Biochemist: What are the target and the starting design, and how do they sit together?

The target, a YgiT-type zinc finger domain protein from Paenibacillus larvae: MEKECTCGRIMTINMRTVVYQSHIYIENVPVFLCESCDNSEVYSPVRPELKHVLQDLKESSEKKRICFEDVSEIAHVLLKLHKTRRDLDSSLEIMEERVNELLDIYLLARSLNDVNWVNEIRGKLLQISRQMMTAS

The starting design, a 66-residue minibinder: NISRELAPALIDLIVELIENAGFDEYAPEFRREAAGLTPAEVKAKFRIYFRRMYFEAIERGLRALQ

Co-folded model of the target and the binder:
């Protein structure tokens, strides 16, 4: 889900905390964010719910934290998708690091002409490759 | 020279990994793009393909559940 920024770059949805009147923290508000120019805008389909939250809090002087996903079903779905993407990105980084290590060891084992070690490392890499196919 | 001489073997291994992951269609492209590269450059190229395969495998799994 993307939107073009006034700078010409692409904005993507992020979950951000909106600070209202310096003491109210509304967490997990979906916003379009441009990482190039730092421009941001609230994802327009959730604006009615955000406006309602702000109207309910206009008389409060207390410091408050509000989980926006509790008052907006759209925000709830977007937060789930965002967290799922982060978990997948973290899993990818772990697998990439391990694969890179095994490739380095493979090259070392090849340079030493250690056939048994080469085959052991190849077997580990094939296991990771097979697990990728079955990660459904 | 040892490290550079190992690039063809590394390419062959990576092609095997790509095919074993069920992405045979990526193998000819990888061989073409990796030809003549150092082992470090071959690894960097494979990182791009690994990311593509990782997310495509997840997408294939999600479609299979429907």
């Amino acid at each position: 889900m993307e939107k073009e920024c006034t700078c010409g770059r692409i904005m993507t949805i992020n979950m951000r905390t909106v600070v209202y009147q310096s003491h109210i923290y509304i967490e997990n508000v979906p916003v379009f964010l441009c990482e190039s120019c730092d421009n941001s805008e609230v994802y327009s389909p959730v604006r009615p719910e955000l406006k309602h939250v702000l109207q309910d809090l206009k008389e409060s002087s207390e410091k408050k934290r509000i989980c926006f996903e509790d008052v907006s079903e759209i925000a709830h779905v977007l937060l789930k998708l965002h967290k799922t993407r982060r978990d997948l990105d973290s899993s990818l980084e772990i697998m990439e690091e391990r694969v890179n290590e095994l490739l380095d060891i493979y090259l070392l084992a090849r340079s030493l002409n250690d056939v048994n070690w080469v085959n052991e490392i190849r077997g580990k890499l094939l296991q990771i490759s097979r697990q990728m196919m079955t990660a459904s | 020279n040892i490290s550079r001489e190992l690039a063809p073997a590394l390419i062959d291994l990576i092609v095997e990994l790509i095919e074993n992951a069920g992405f045979d269609e990526y193998a000819p492209e990888f061989r073409r793009e990796a030809a003549g590269l150092t082992p470090a450059e071959v690894k960097a190229k494979f990182r791009i393909y690994f990311r593509r395969m990782y997310f495509e495998a997840i997408e294939r799994g999600l479609r299979a559940l429907q």

Structural biologist: All the structures and changes in binding here are computed, not measured. The binder lays its first and third helices against a helical surface of the target. From helix 1, L6, L10, L13, E16, L17, N20 and A21 meet the target between L107 and S129, with Y106 alongside. From helix 3, residues running from K43 to I58 cover the target's R85 to D104, along with its M132.

Biochemist: In the first trial, what does Y54L do to the binder's predicted affinity?

Structural biologist: It lowers it, so the starting sequence remains our working design. Y54, on helix 3, lies against the target's L88, S91, L92 and M95, hydrogen bonding to S91 and the L88 backbone. Leucine touches only L92 and M132, and the binder's K43 also loses its hydrogen bond to target N100. The site seems to suit a long ring with a polar tip.

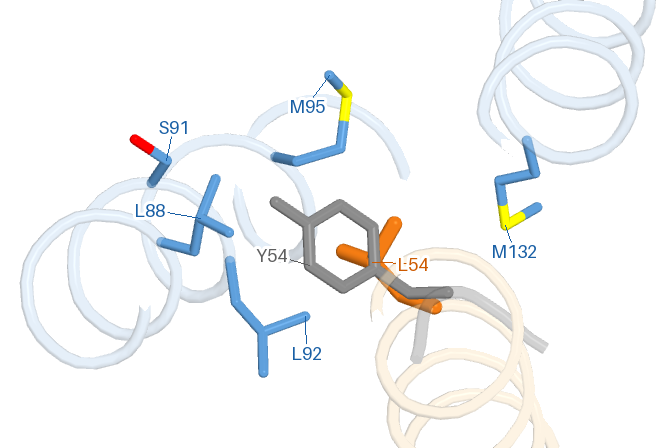
Y54L beside target L88, S91, L92, M95 and M132, with the old side chain gray, the new one orange and target residues blue. Dashes in these pictures mark polar contacts in a single prediction; the discussion ignores those that don't recur across predictions.

Biochemist: Is the L13S variant expected to bind worse?

Structural biologist: Yes, far worse. L13, on helix 1, rests against the target's Y106 and R122. With serine, the binder cannot be placed reliably, so I can't describe new contacts. A small polar group probably leaves bare the surface that leucine covered.

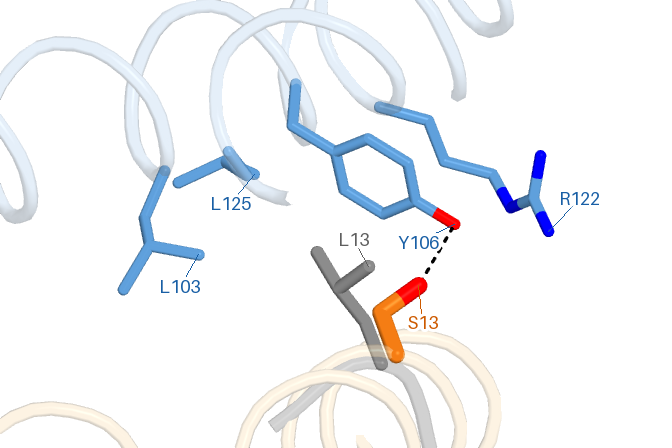
L13S with target L103, Y106, R122 and L125.

Biochemist: Does I58R damage binding?

Structural biologist: It doesn't; predicted binding improves, and R58 joins the working design. I58, late in helix 3, touches the target's L88, whereas arginine finds no consistent partner in this trial. The binder's R47 also packs less against target E96, and Y54 loses its hydrogen bond to the L88 backbone. These contacts don't explain the gain.

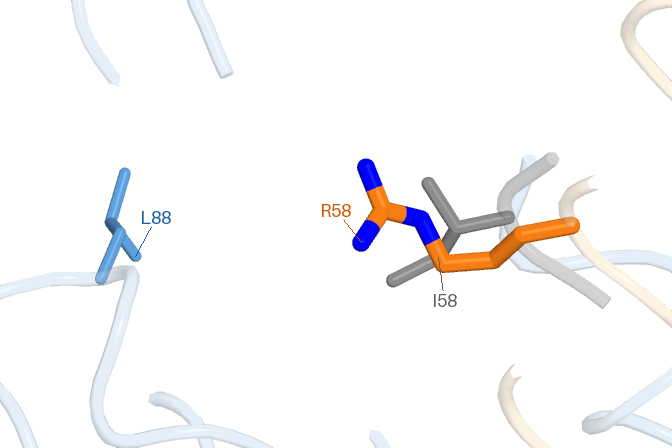
I58R with target L88.

Biochemist: Is complex formation favoured or disfavoured by A21K?

Structural biologist: Disfavoured, in the prediction. A21, at the end of helix 1, sits against the target's S129. Lysine keeps that contact and reaches M132, while the binder's L17 gains a backbone hydrogen bond to S129. Despite those additions, a long, charged side chain may be awkward beside a nonpolar methionine.

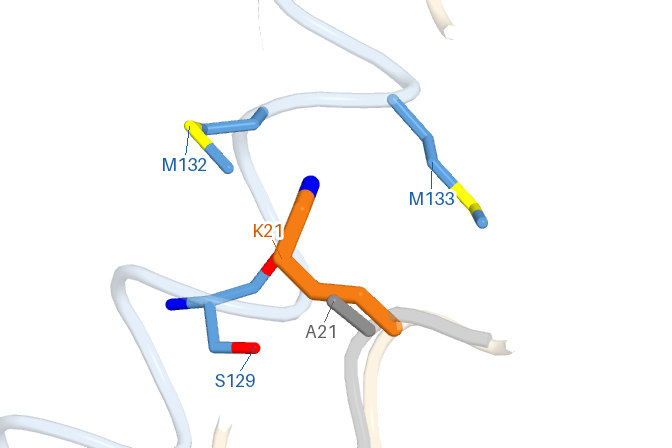
A21K with target S129, M132 and M133.

Biochemist: Is the interaction likely to be reinforced by L10V?

Structural biologist: No, it is predicted to stay much as it is, so we keep leucine. Both side chains reach from helix 1 to the target's L107, and with valine the binder's P39 settles against L107 too. A smaller hydrophobic residue appears sufficient.

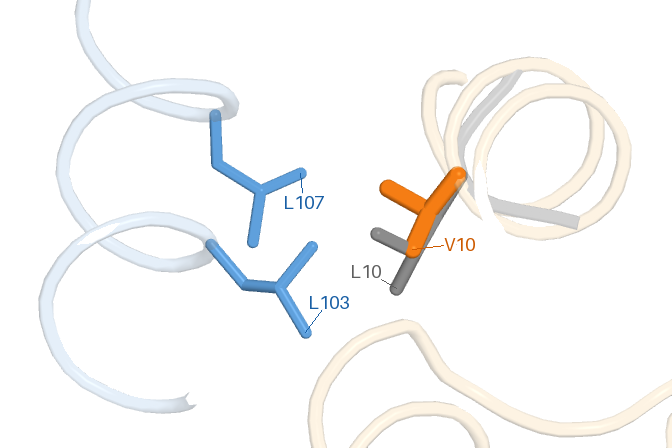
L10V with target L103 and L107.

Biochemist: What does L10K do to affinity?

Structural biologist: It lowers predicted affinity sharply. Lysine still touches the target's L107 and adds L103, but that puts a charge among leucines, where shedding water is probably costly. Nearby, the binder's K43 loses L103 and trades its hydrogen bond to target N100 for simple contact. Binder L6 leaves target S111, although L13 picks up L125.

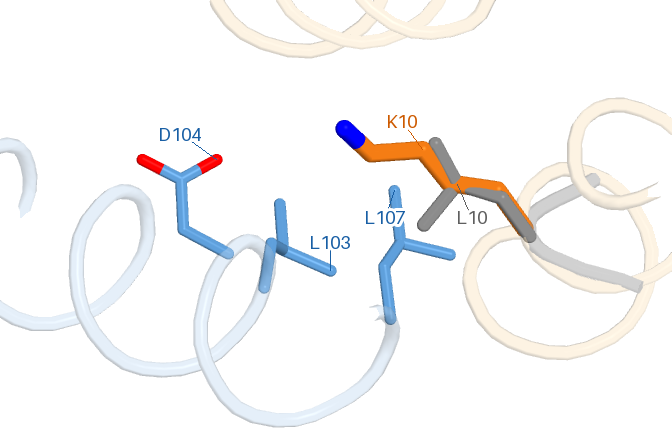
L10K with target L103, D104 and L107.

Biochemist: Is the P39M variant going to bind worse?

Structural biologist: No, about equally by prediction, and proline stays. P39, early in helix 3, only grazes the target's L107. Methionine makes fuller contact, while the binder's L6 loses target S111. The added hydrophobic surface brings no evident net benefit.

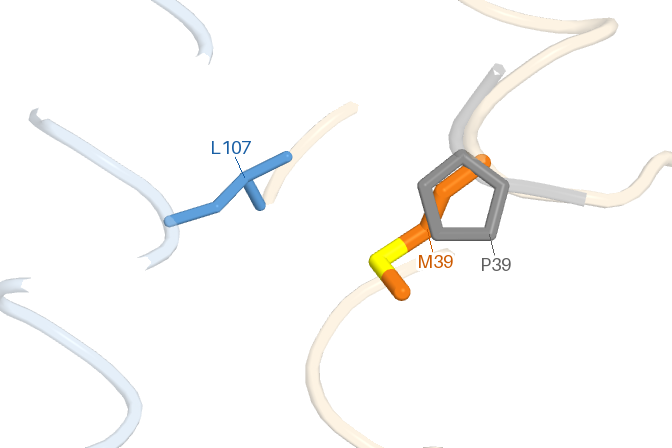
P39M with target L107.

Biochemist: Does P39K damage binding?

Structural biologist: It doesn't; modelled binding is stable, and the working design is unchanged. Lysine also lies against the target's L107. Binder L6 again loses S111, and R47 regains packing against target E96. Position 39 is probably exposed enough for the charge to stay in water, unlike position 10 beside the same leucine.

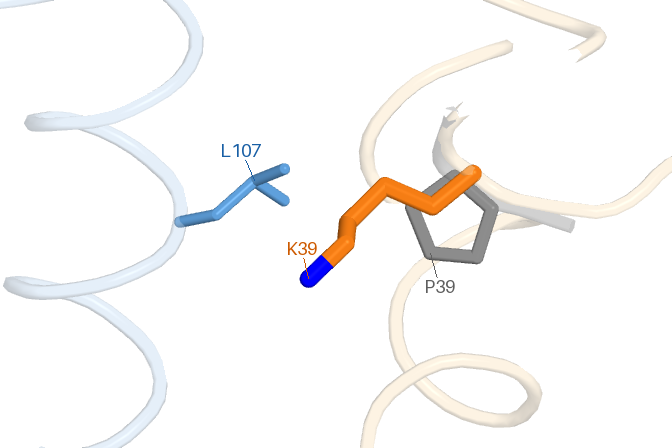
P39K with target L107.

Biochemist: Is complex formation favoured or disfavoured by L17Y?

Structural biologist: Neither; the prediction hardly moves, so leucine stays. L17, on helix 1, meets the target's L125, L126 and S129. Tyrosine gives up L126 but extends to V99, I128 and M132. Binder L13 and R47 also add packing against target L125 and E96, respectively. There is apparently room for a ring, without a clear reward.

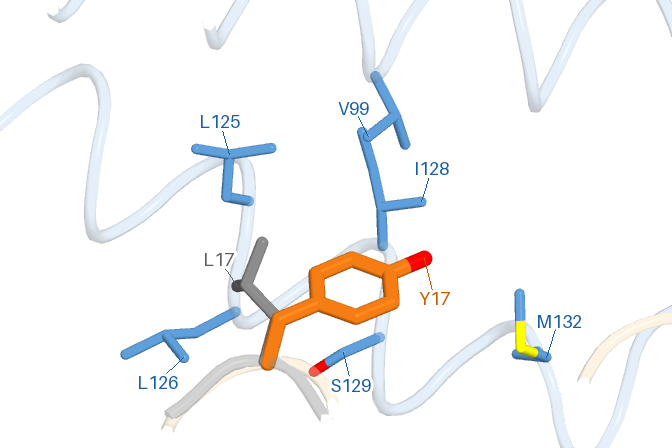
L17Y with target V99, L125, L126, I128, S129 and M132.

Biochemist: Is the interaction likely to be reinforced by L17F?

Structural biologist: No, it is expected to be left as is, and we again keep leucine. Phenylalanine exchanges the target's L126 for I128 and M132, retaining L125 and S129, while binder L13 gains L125. Its resemblance to tyrosine suggests that the hydroxyl matters little here.

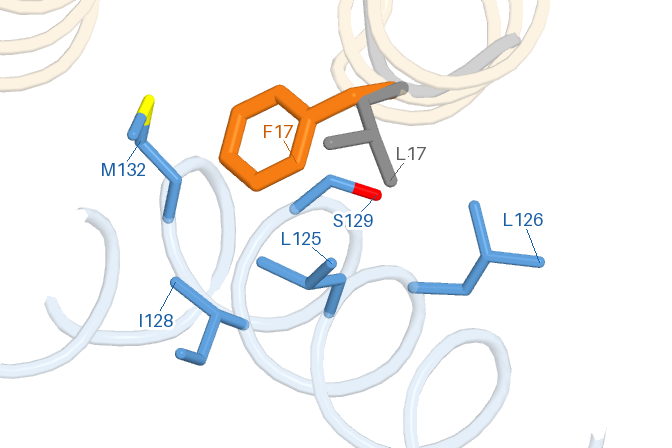
L17F with target L125, L126, I128, S129 and M132.

Biochemist: What does A57G do to affinity?

Structural biologist: It raises predicted affinity, and G57 joins R58 in the working design. Before this substitution, A57 on helix 3 rests against the target's M133; glycine merely brushes M132. Removing the methyl might let the surfaces settle together, but glycine usually destabilizes helices, and the contacts offer no clear explanation.

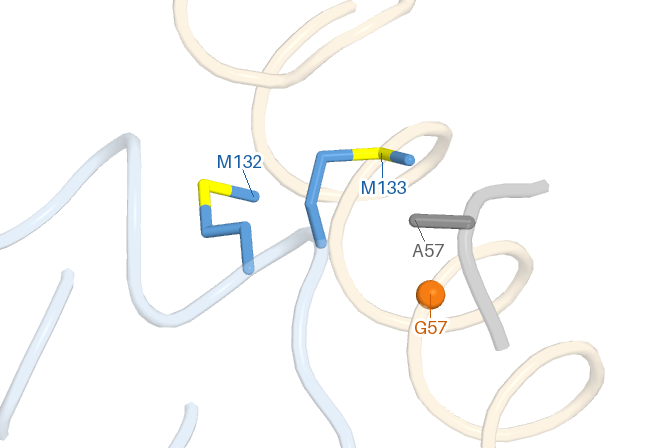
A57G with target M132 and M133.

Biochemist: Is the N1S variant going to bind worse?

Structural biologist: No, it should bind about equally, according to the prediction, so asparagine stays. This is the binder's N-terminal residue, outside the helices, and neither polar side chain makes lasting contact with the target.

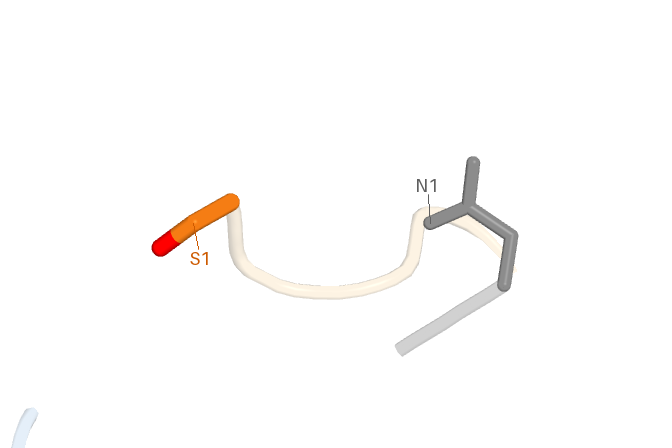
N1S with the old binder laid onto the new pose and no target residue close enough to draw.

Biochemist: Does F46V damage binding?

Structural biologist: It does; predicted binding suffers. F46, on helix 3, spans the target's V99 and L103, while valine reaches only L103. The binder's F50 shifts too, leaving target L92, M95 and E96 for M133. Binder I14 gains L103 and M53 gains M133, evidently without compensating. The large ring probably both fills this hydrophobic patch and positions its neighbour.

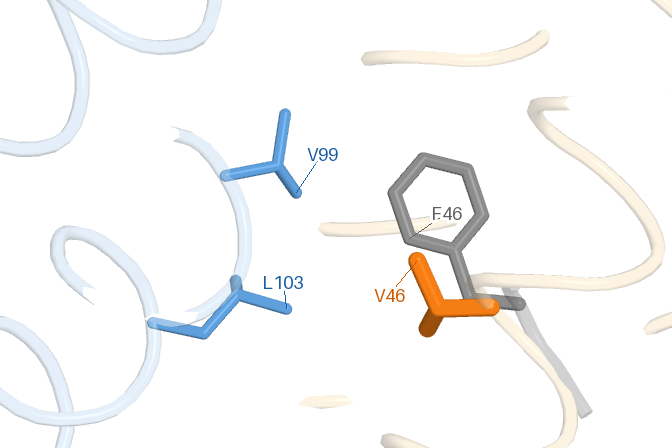
F46V with target V99 and L103.

Biochemist: Is complex formation favoured or disfavoured by F55Y?

Structural biologist: Neither, as modelled, and phenylalanine stays. F55, on helix 3, touches the target's L92. Tyrosine holds no regular contact, while binder L6 gains target R110. That suggests a peripheral position whose contact matters little.

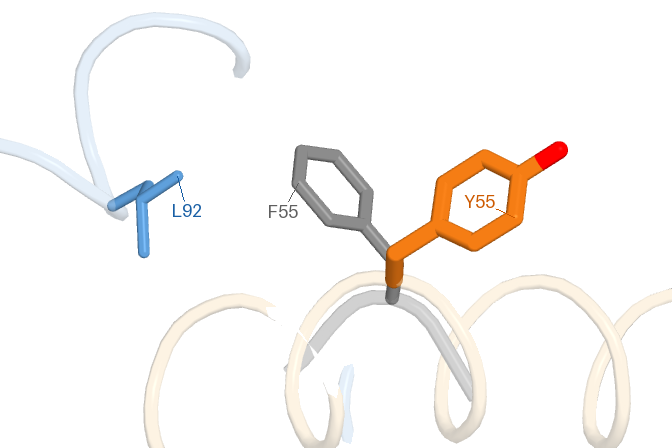
F55Y with target L92.

Biochemist: Is the interaction likely to be reinforced by K43Y?

Structural biologist: No, it is predicted to be undermined. K43, on helix 3, lies along the target's L103, hydrogen bonds to N100 and forms a salt bridge with D104. Tyrosine keeps L103 and hydrogen bonds to the side chain and backbone of D104, but loses N100 and the charge pairing. Binder F46 and F50 also lose target V99 and I128, respectively. A flexible, positive side chain seems the better match.

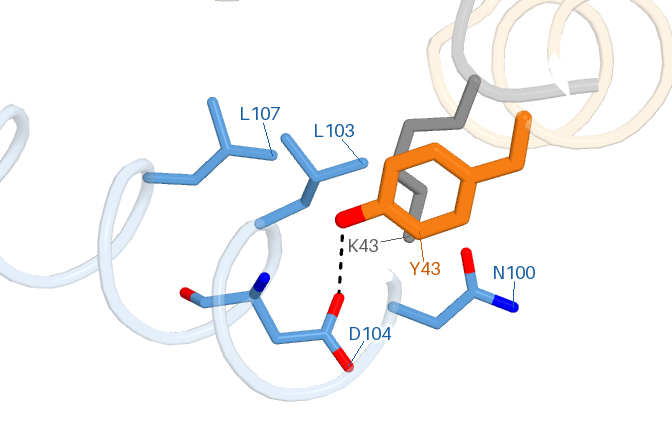
K43Y with target N100, L103, D104 and L107.

Biochemist: What does P39I do to affinity?

Structural biologist: Nothing meaningful; computed affinity holds steady, and proline stays. Isoleucine sits more fully against the target's L107, but binder K43, F46 and F50 lose target L103, V99 and I128, respectively. As with methionine and lysine, closer contact here yields no overall gain.

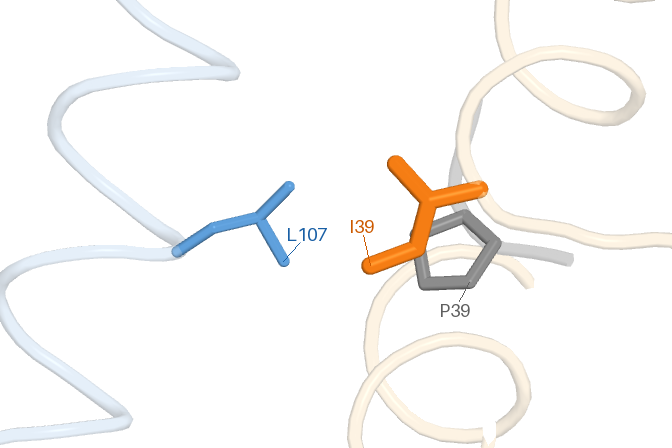
P39I with target L107.

Biochemist: Is the M53A variant going to bind worse?

Structural biologist: Yes, worse, by prediction. M53, on helix 3, meets the target's M132; alanine touches M133 instead, and binder Y54 loses its hydrogen bond to target S91. Binder L17 and A21 gain backbone hydrogen bonds to target S129, though A21 loses its packing there. Methionine's long, pliable side chain probably fills space that alanine cannot.

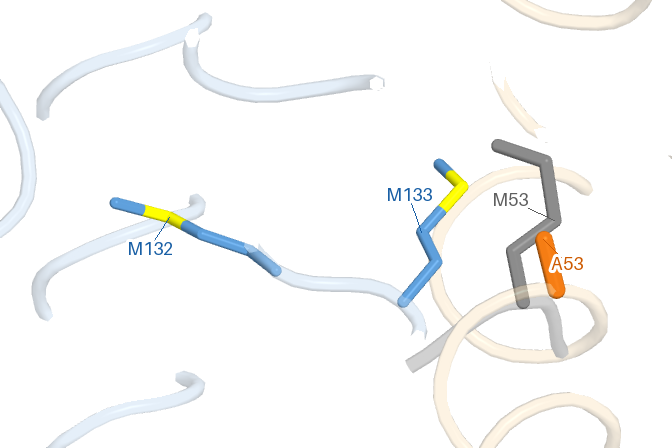
M53A with target M132 and M133.

Biochemist: Does L17A damage binding?

Structural biologist: It does; modelled binding suffers. Alanine keeps the target's L125 but loses L126 and S129. Binder L10 and L13 gain target L103 and L125, respectively, while F46 loses L103. Since both aromatic substitutions are tolerated, position 17 seems to need hydrophobic bulk more than one exact shape.

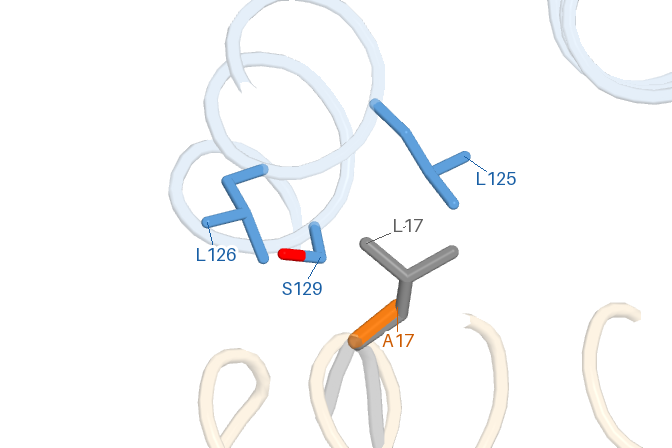
L17A with target L125, L126 and S129.

Biochemist: Is complex formation favoured or disfavoured by V42I?

Structural biologist: Neither; predicted formation is unaffected, and valine stays. Position 42 is on helix 3, but neither side chain consistently reaches the target, so the extra carbon presumably adds nothing to the interface.

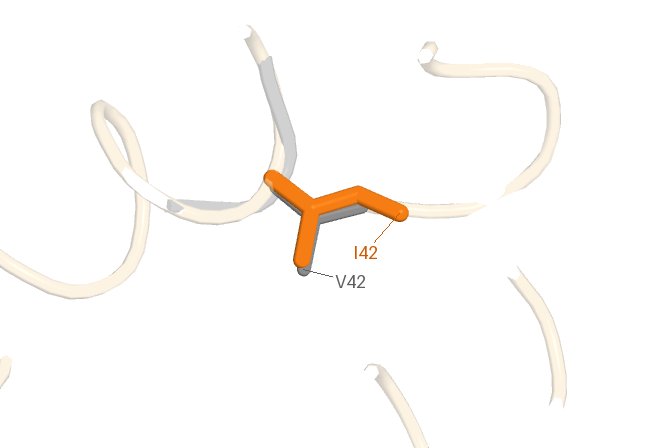
V42I, with no target residue close enough to draw.

Biochemist: Which design comes out best overall?

Structural biologist: The one carrying I58R and A57G: NISRELAPALIDLIVELIENAGFDEYAPEFRREAAGLTPAEVKAKFRIYFRRMYFEGRERGLRALQ

It is predicted to bind far better than the start, with a confidently modelled interface. Here R58 forms a salt bridge with the target's D89. That is a plausible benefit of arginine, though the bridge is not evident when the substitution first appears.

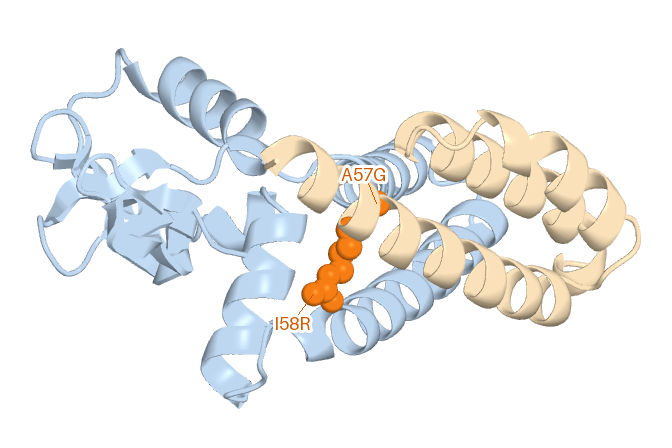
The whole final complex, with the target pale blue, the binder pale orange and side chains that differ from the start as orange spheres.

Biochemist: So what does this target want from a binder?

Structural biologist: The predictions favour a well-filled hydrophobic centre with polar partners around it. On helix 1, they favour a nonpolar residue at 10 against the target's L107, leucine at 13 against Y106 and R122, and leucine or an aromatic at 17 against L125. On helix 3, they favour F46 over the target's V99 and L103, M53 against M132, and Y54 reaching S91. The binder's F50 also makes broad contact, though no trial varies it.

For charge, they favour the binder's K43 beside target D104, and R58 near D89. Binder E16 pairs with target R122, and R47 and R51 with E96, but these are likewise untested. Glycine is preferred to alanine at 57, for uncertain reasons, while binder positions 1, 39, 42 and 55 tolerate the substitutions tried.

The predictions argue against shrinking the side chains at 13, 17, 46, 53 or 54, putting lysine at 10 or 21, and replacing K43 with tyrosine. Extra contacts alone do not reliably improve predicted binding; the chemistry has to suit the surface they cover.